# Minibinder designs against a Limosilactobacillus antri MerR regulator

The target was a MerR family transcriptional regulator from Limosilactobacillus antri, possibly a single domain of it.

Target sequence: MLGKQFRQLITNEHLRISVTELANVTGVSTSQIRYWERKGYISSKQSDKNKNHYFSFLTLFRVATIKHYLDQGFTLATAVDKERQRQELGKVFRTFITDQVKAITQLGPKKGEVILGTLTDDPEKEIYAVVDQKGTRLYSRPVKPDRH

Starting binder sequence: MTLSEAAAKALKDLREFVKNSNDPEDLEFAFNMAMQVYENLKVLGNPEDREPAEEFAEVAIEALKKLKEAEQ

The predicted pose of the binder on its target:
Amino acid sequence: MLGKQFRQLITNEHLRISVTELANVTGVSTSQIRYWERKGYISSKQSDKNKNHYFSFLTLFRVATIKHYLDQGFTLATAVDKERQRQELGKVFRTFITDQVKAITQLGPKKGEVILGTLTDDPEKEIYAVVDQKGTRLYSRPVKPDRH
Amino acid sequence: MTLSEAAAKALKDLREFVKNSNDPEDLEFAFNMAMQVYENLKVLGNPEDREPAEEFAEVAIEALKKLKEAEQ
């Protein structure tokens, strides 16, 4: 229950960005930001009735990244598409992590074990990783069998 | 306010949020938020953003560890 209120507090003070603040931080003009919004390249939220738009903190970084691609010489449509594709790939990675990483255990300085989930086509096996300064090595092992 | 200053302010608050929370929904929120900032900072590639990016990654890992401990 308190977590929902805390997320709102973080958003209200540190994570809500006006169009003017967004423009100042990113160097993208307010006219361009409003154009991107009309095109659906970025989204805002409306506070109450009347077009007091604000942007999420994450939108700040998305606008900065789109501008980064523009500065490399891409067209706006291409820059927006590159940022969108990057976001979608990032979501695949984050979903894999939250679904499949079951435990992280530190075994020593710069050494650890990461428990990954079972194999969909062989659910009697689980995968784990040993990570140290030499890199990552993946192994499988049986999921603990039942005993009678 | 610069991008780096905005990031630093959010990092402080997110770090405290992760430290003080044991709610799985909040920890997953924190993981996803920290990771998204990290991902964008890595793409931007500015030298001044390297340390902030690593700090967001550290917060994401702490949130993930706490999330998985709470699910046990």

All structures and binding effects here, however plausible, were computed rather than measured.

Design 1. M1F/M33Y seemed not to matter for predicted binding. The binder's N-terminal methionine had only grazed target V25, whereas phenylalanine lay against target I17, E21 and V25. In helix 2, tyrosine traded target F57 for T11 and L58. Losses elsewhere, including the hydrogen bond from binder N40 to target T65, may have offset the new packing. The starting binder remained the working design.

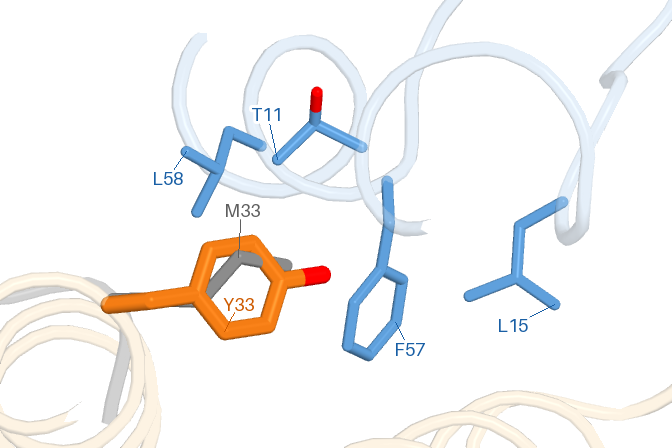
M33Y with target T11, L15, F57 and L58, showing the old side chain in gray, the new one in orange and target residues in blue. Here and below, any dashes link polar atoms that lie close in one sampled model; the text follows the consensus of the predictions, so the two can differ.

Design 2. V43K/K68M greatly weakened predicted binding relative to the working design. Lysine at 43, in helix 2, still touched target Y69 and R86, but the backbone hydrogen bond to target H68 disappeared, and a positive charge now sat beside an arginine. Methionine at 68, in helix 3, packed along target residues 101 to 104 but could not reproduce lysine's hydrogen bonds to the backbone of target T98 and V101. Either change could have caused the drop, and neither was kept.

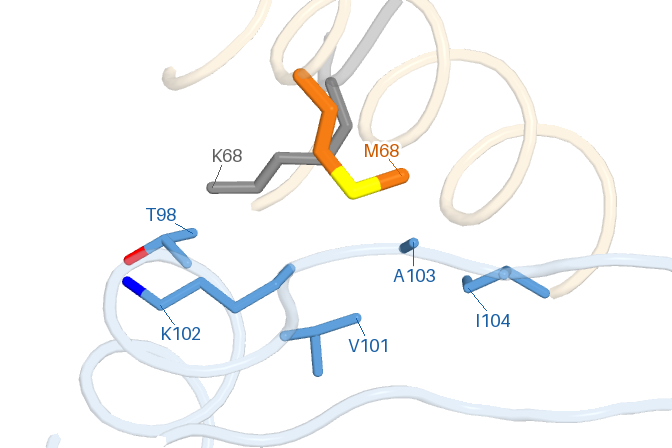
K68M with target T98, V101, K102, A103 and I104.

Design 3. F29G/N40H moved predicted binding upward. Both positions lay in helix 2. Glycine gave up phenylalanine's packing on target R7 and only brushed the target's N-terminal residues, while binder F17 and M33 gained contacts around target Q5, F6 and L9. Removing the ring may have let that target helix settle differently. Histidine retained asparagine's hydrogen bonds to target T65, R86 and the F61 backbone, lost the one to E83, and added packing on R62 and R86. The pair was carried into the working design.

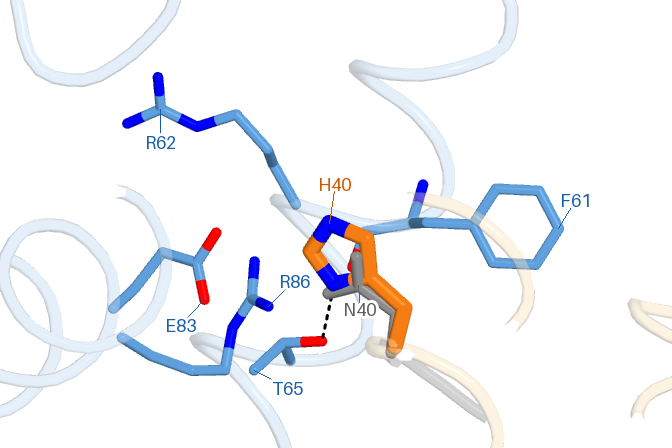
N40H with target F61, R62, T65, E83 and R86.

Design 4. With D13E/L44I, engagement with the target was predicted to intensify. The longer glutamate in helix 1 rested on target L15, where aspartate had met H14. Isoleucine in helix 2 kept leucine's contacts with target A64 and H68 and added T65. Binder A6 and A7 also gained packing on target L60 and F61, respectively. These conservative changes may have refined the fit, though their contributions could not be separated. Both joined the working design.

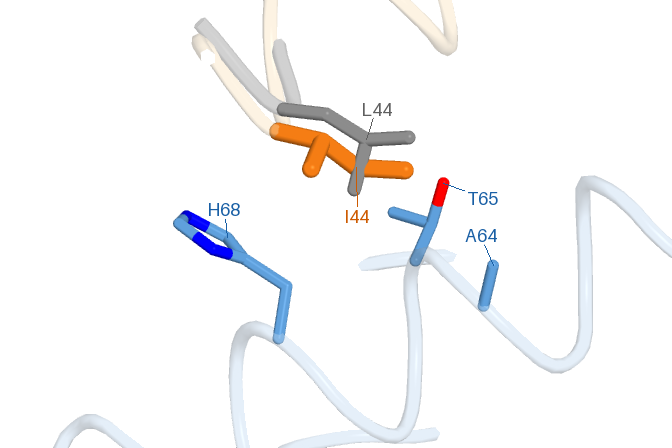
L44I with target A64, T65 and H68.

Design 5. Relative to the working design, E25D/L67M gave an equivalent predicted binder. Either acid at position 25, in helix 2, only skimmed the target's first three residues. Methionine in helix 3 reached target T98, where leucine had had no stable contact, but this brought no evident benefit. Neither substitution was retained.

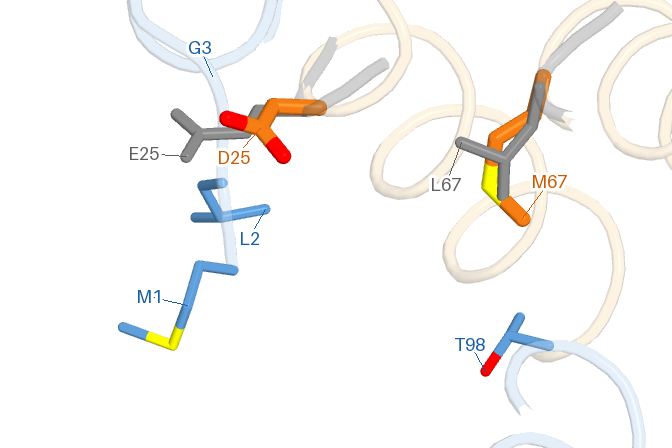
E25D/L67M with target M1, L2, G3 and T98.

Design 6. For A30R/L64I, predicted binding was lower, and the pair was dropped. Alanine in helix 2 had packed on target F6, whereas arginine found no steady partner, and binder F17 lost target Q5 and L9. A long, charged side chain probably suited this nonpolar spot poorly. Isoleucine in helix 3 kept target I97 but exchanged V101 for T98, which may also have cost something.

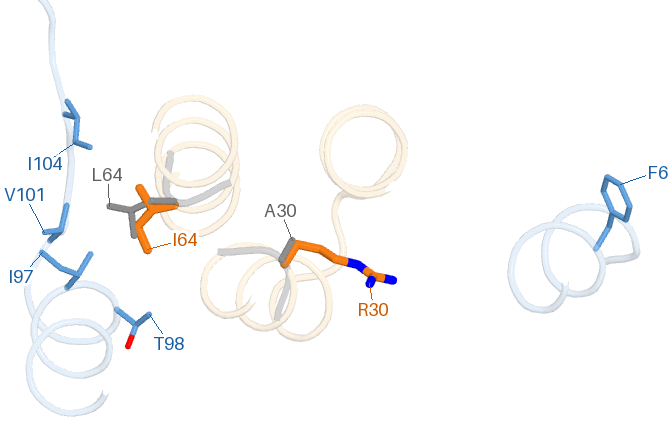
A30R/L64I with target F6, I97, T98, V101 and I104.

Design 7. K9R/A10V, both in helix 1, seemed to make no difference to modelled binding. Arginine preserved lysine's hydrogen bond to the target H14 backbone and its contact with F57, while its other packing shifted from H14 to L15. Valine sat more fully on target F57 than alanine had. The added bulk was apparently tolerated without reward, and the working design stood.

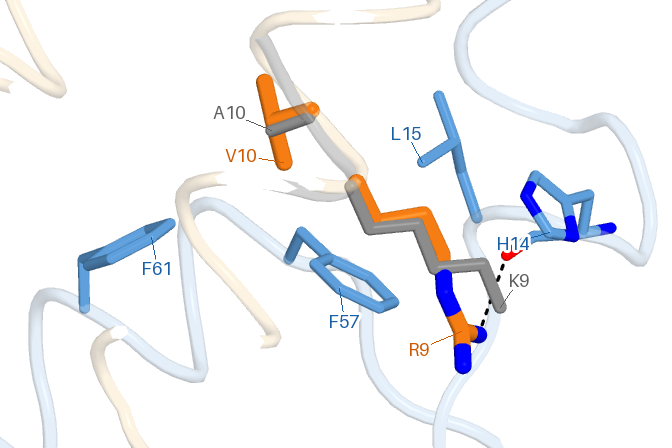
K9R/A10V with target H14, L15, F57 and F61.

Design 8. K9R/E25D left predicted binding essentially unchanged and was not adopted. This time arginine touched only target F57, and aspartate stayed at the fringe near target M1 and G3. The hydrogen bond to the target H14 backbone vanished at no clear cost, suggesting that it was dispensable.

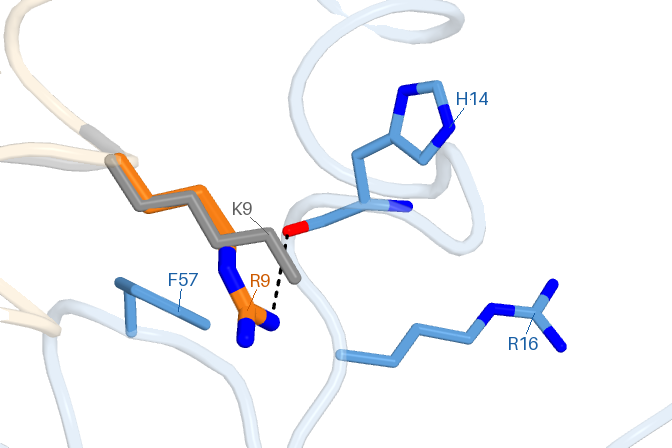
K9R with target H14, R16 and F57.

Design 9. E25D/Q36E moved predicted binding in neither direction, so the working design stayed. Position 25 remained marginal. In helix 2, glutamate kept glutamine's packing on target L58 and R94 and added a salt bridge to R94. Binder E39 already paired with that arginine, which may explain why a second acid added little.

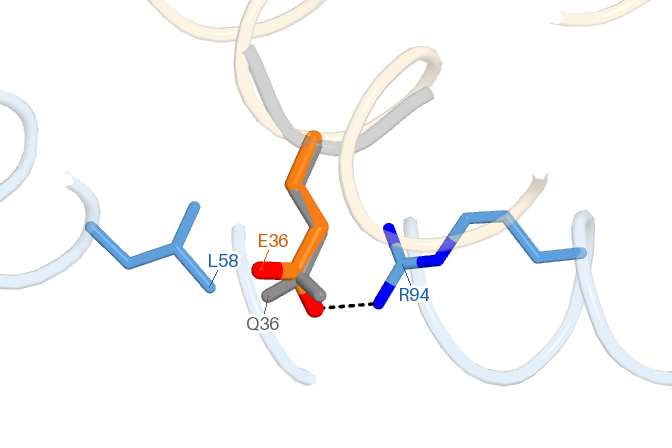
Q36E with target L58 and R94.

Design 10. With H40W/L41Y, engagement with the target was predicted to fade. Tryptophan packed on target F61 and A64 and still hydrogen-bonded to T65, but lost histidine's bonds to R86 and the F61 backbone. Next to it, tyrosine scarcely reached target F61, on which leucine had packed. Two larger rings may have fitted this part of helix 2 poorly, and both were discarded.

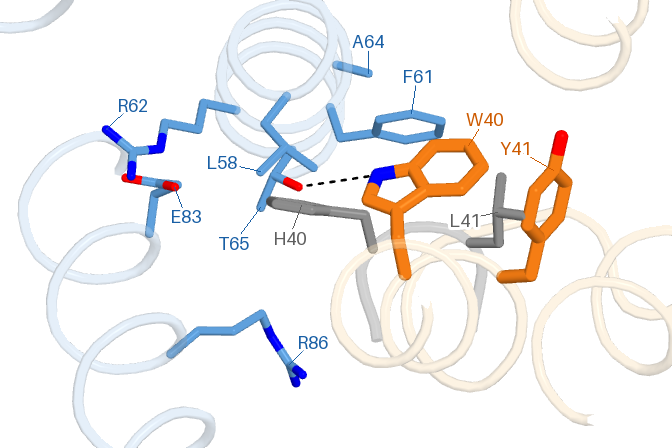
H40W/L41Y with target L58, F61, R62, A64, T65, E83 and R86.

Design 11. Relative to the working design, E13L/H40L gave a poorer predicted binder and was set aside. Leucine at 13 contacted target L15 as glutamate had. Leucine at 40 packed on target F61, R62 and T65 but could make none of histidine's side-chain hydrogen bonds. Leaving these polar groups without a partner was the likelier cause, although the substitution was not tested alone.

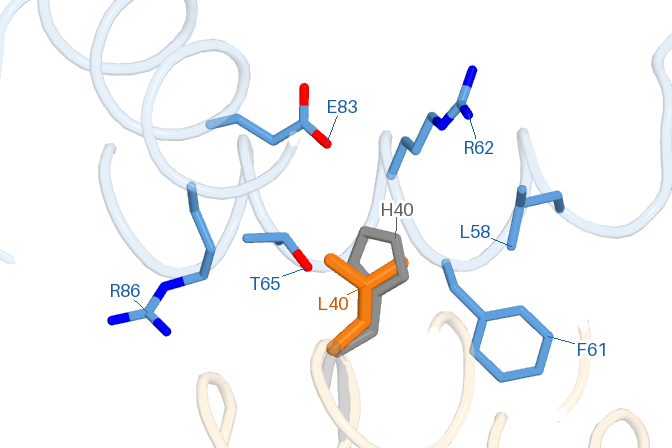
H40L with target L58, F61, R62, T65, E83 and R86.

Design 12. For K9R/K42Q, predicted binding held steady. Arginine again kept target F57 and let go of H14. Position 42 in helix 2 had no lasting target contact as either lysine or glutamine, consistent with its charge mattering little. The working design was unchanged.

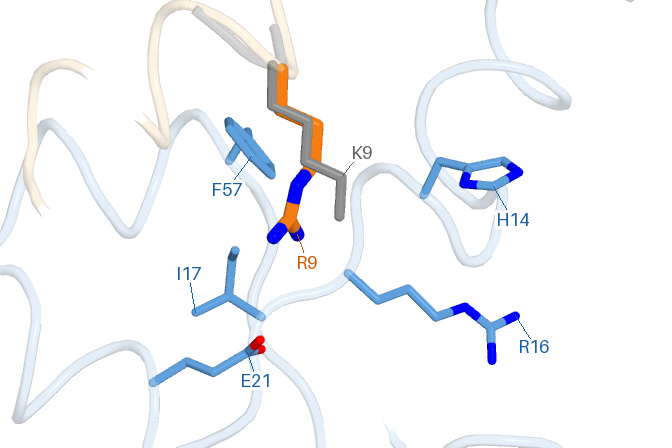
K9R with target H14, R16, I17, E21 and F57.

Design 13. A10V/E16T seemed neutral for computed binding and was not carried forward. Valine again turned a glancing contact with target F57 into packing, while binder K9 lost its packing on target H14. Position 16 in helix 1 stayed clear of the target before and after.

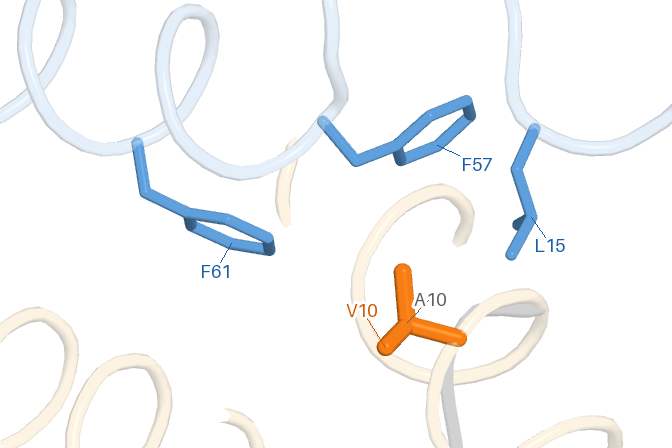
A10V with target L15, F57 and F61.

Design 14. E25D/K65Y left predicted binding about level with the working design, which was retained. Aspartate now packed on target M1, and tyrosine in helix 3 lay against target I104, which lysine had only brushed. Binder H40 lost its hydrogen bond to the target F61 backbone. Either these changes were minor or they cancelled out.

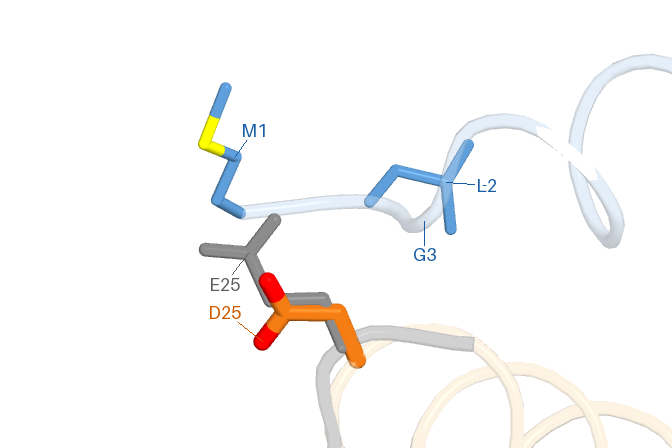
E25D with target M1, L2 and G3.

Design 15. M35V/H40K moved predicted binding downward, and neither substitution was kept. Valine in helix 2 touched target F93 and R94, as methionine had. Lysine formed a salt bridge with target E83 but gave up histidine's hydrogen bonds, and binder E39 lost its salt bridge to target R94. A positive charge near target R62 and R86 may have been unfavorable, though the smaller valine could also have contributed.

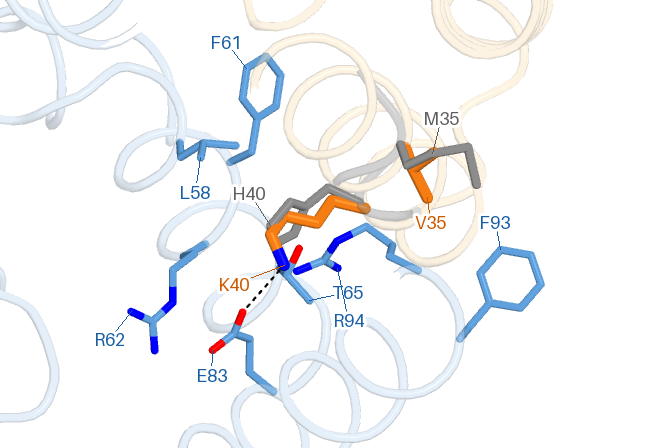
M35V/H40K with target L58, F61, R62, T65, E83, F93 and R94.

Design 16. With E25L/H40N, engagement with the target was expected to remain steady, and the working design stayed. Leucine was as peripheral as glutamate had been. The restored asparagine packed on target F61 and hydrogen-bonded to T65 and E83, in place of histidine's bonds to T65, R86 and the F61 backbone. Its apparent adequacy suggested that F29G may have supplied much of the gain in design 3.

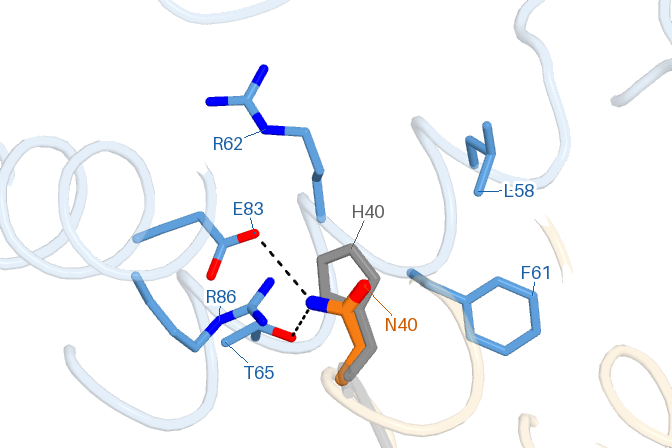
H40N with target L58, F61, R62, T65, E83 and R86.

The best overall was design 4, which carried D13E/F29G/N40H/L44I. It had a confidently modelled interface and was predicted to bind far better than the starting binder.

Final binder sequence: MTLSEAAAKALKELREFVKNSNDPEDLEGAFNMAMQVYEHLKVIGNPEDREPAEEFAEVAIEALKKLKEAEQ

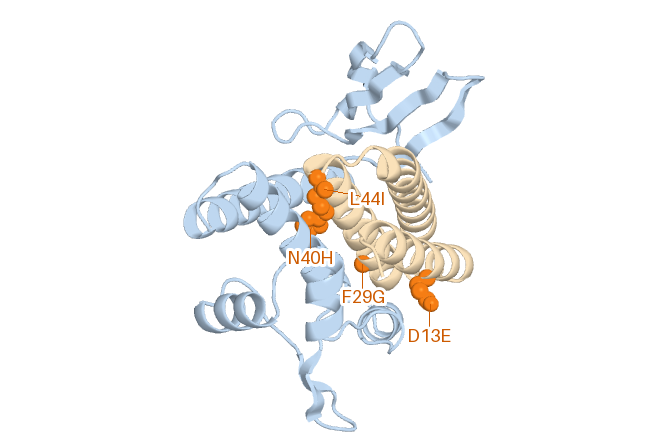
The final complex, with the target in pale blue, the binder in pale orange and side chains that differ from the start as orange spheres.

The predictions favored an interface carried mainly by binder helix 2. Nonpolar binder residues L3, A7, V37 and L41 gathered around target F61, and I44 met target A64, T65 and H68. Binder F17, A30 and M33 covered target F6, with small side chains apparently preferred at 29 and 30. Binder F31, M35 and L64 covered the target helix bearing F93 and I97.

Among polar contacts, the predictions favored a compact hydrogen-bonding residue at binder position 40, either histidine or asparagine, facing target T65. Binder E39 paired with target R86 and R94, and K68 bonded to the target backbone at T98 and V101. Extra packing from binder positions 10, 65 and 67, or a second acid beside target R94, brought no predicted gain, and position 25 tolerated every residue tried.

The predictions argued against tryptophan, leucine or lysine at binder position 40, against A30R/L64I and most strongly against V43K/K68M. Every substitution was tested with a partner, so the preferences at individual positions remained inferences.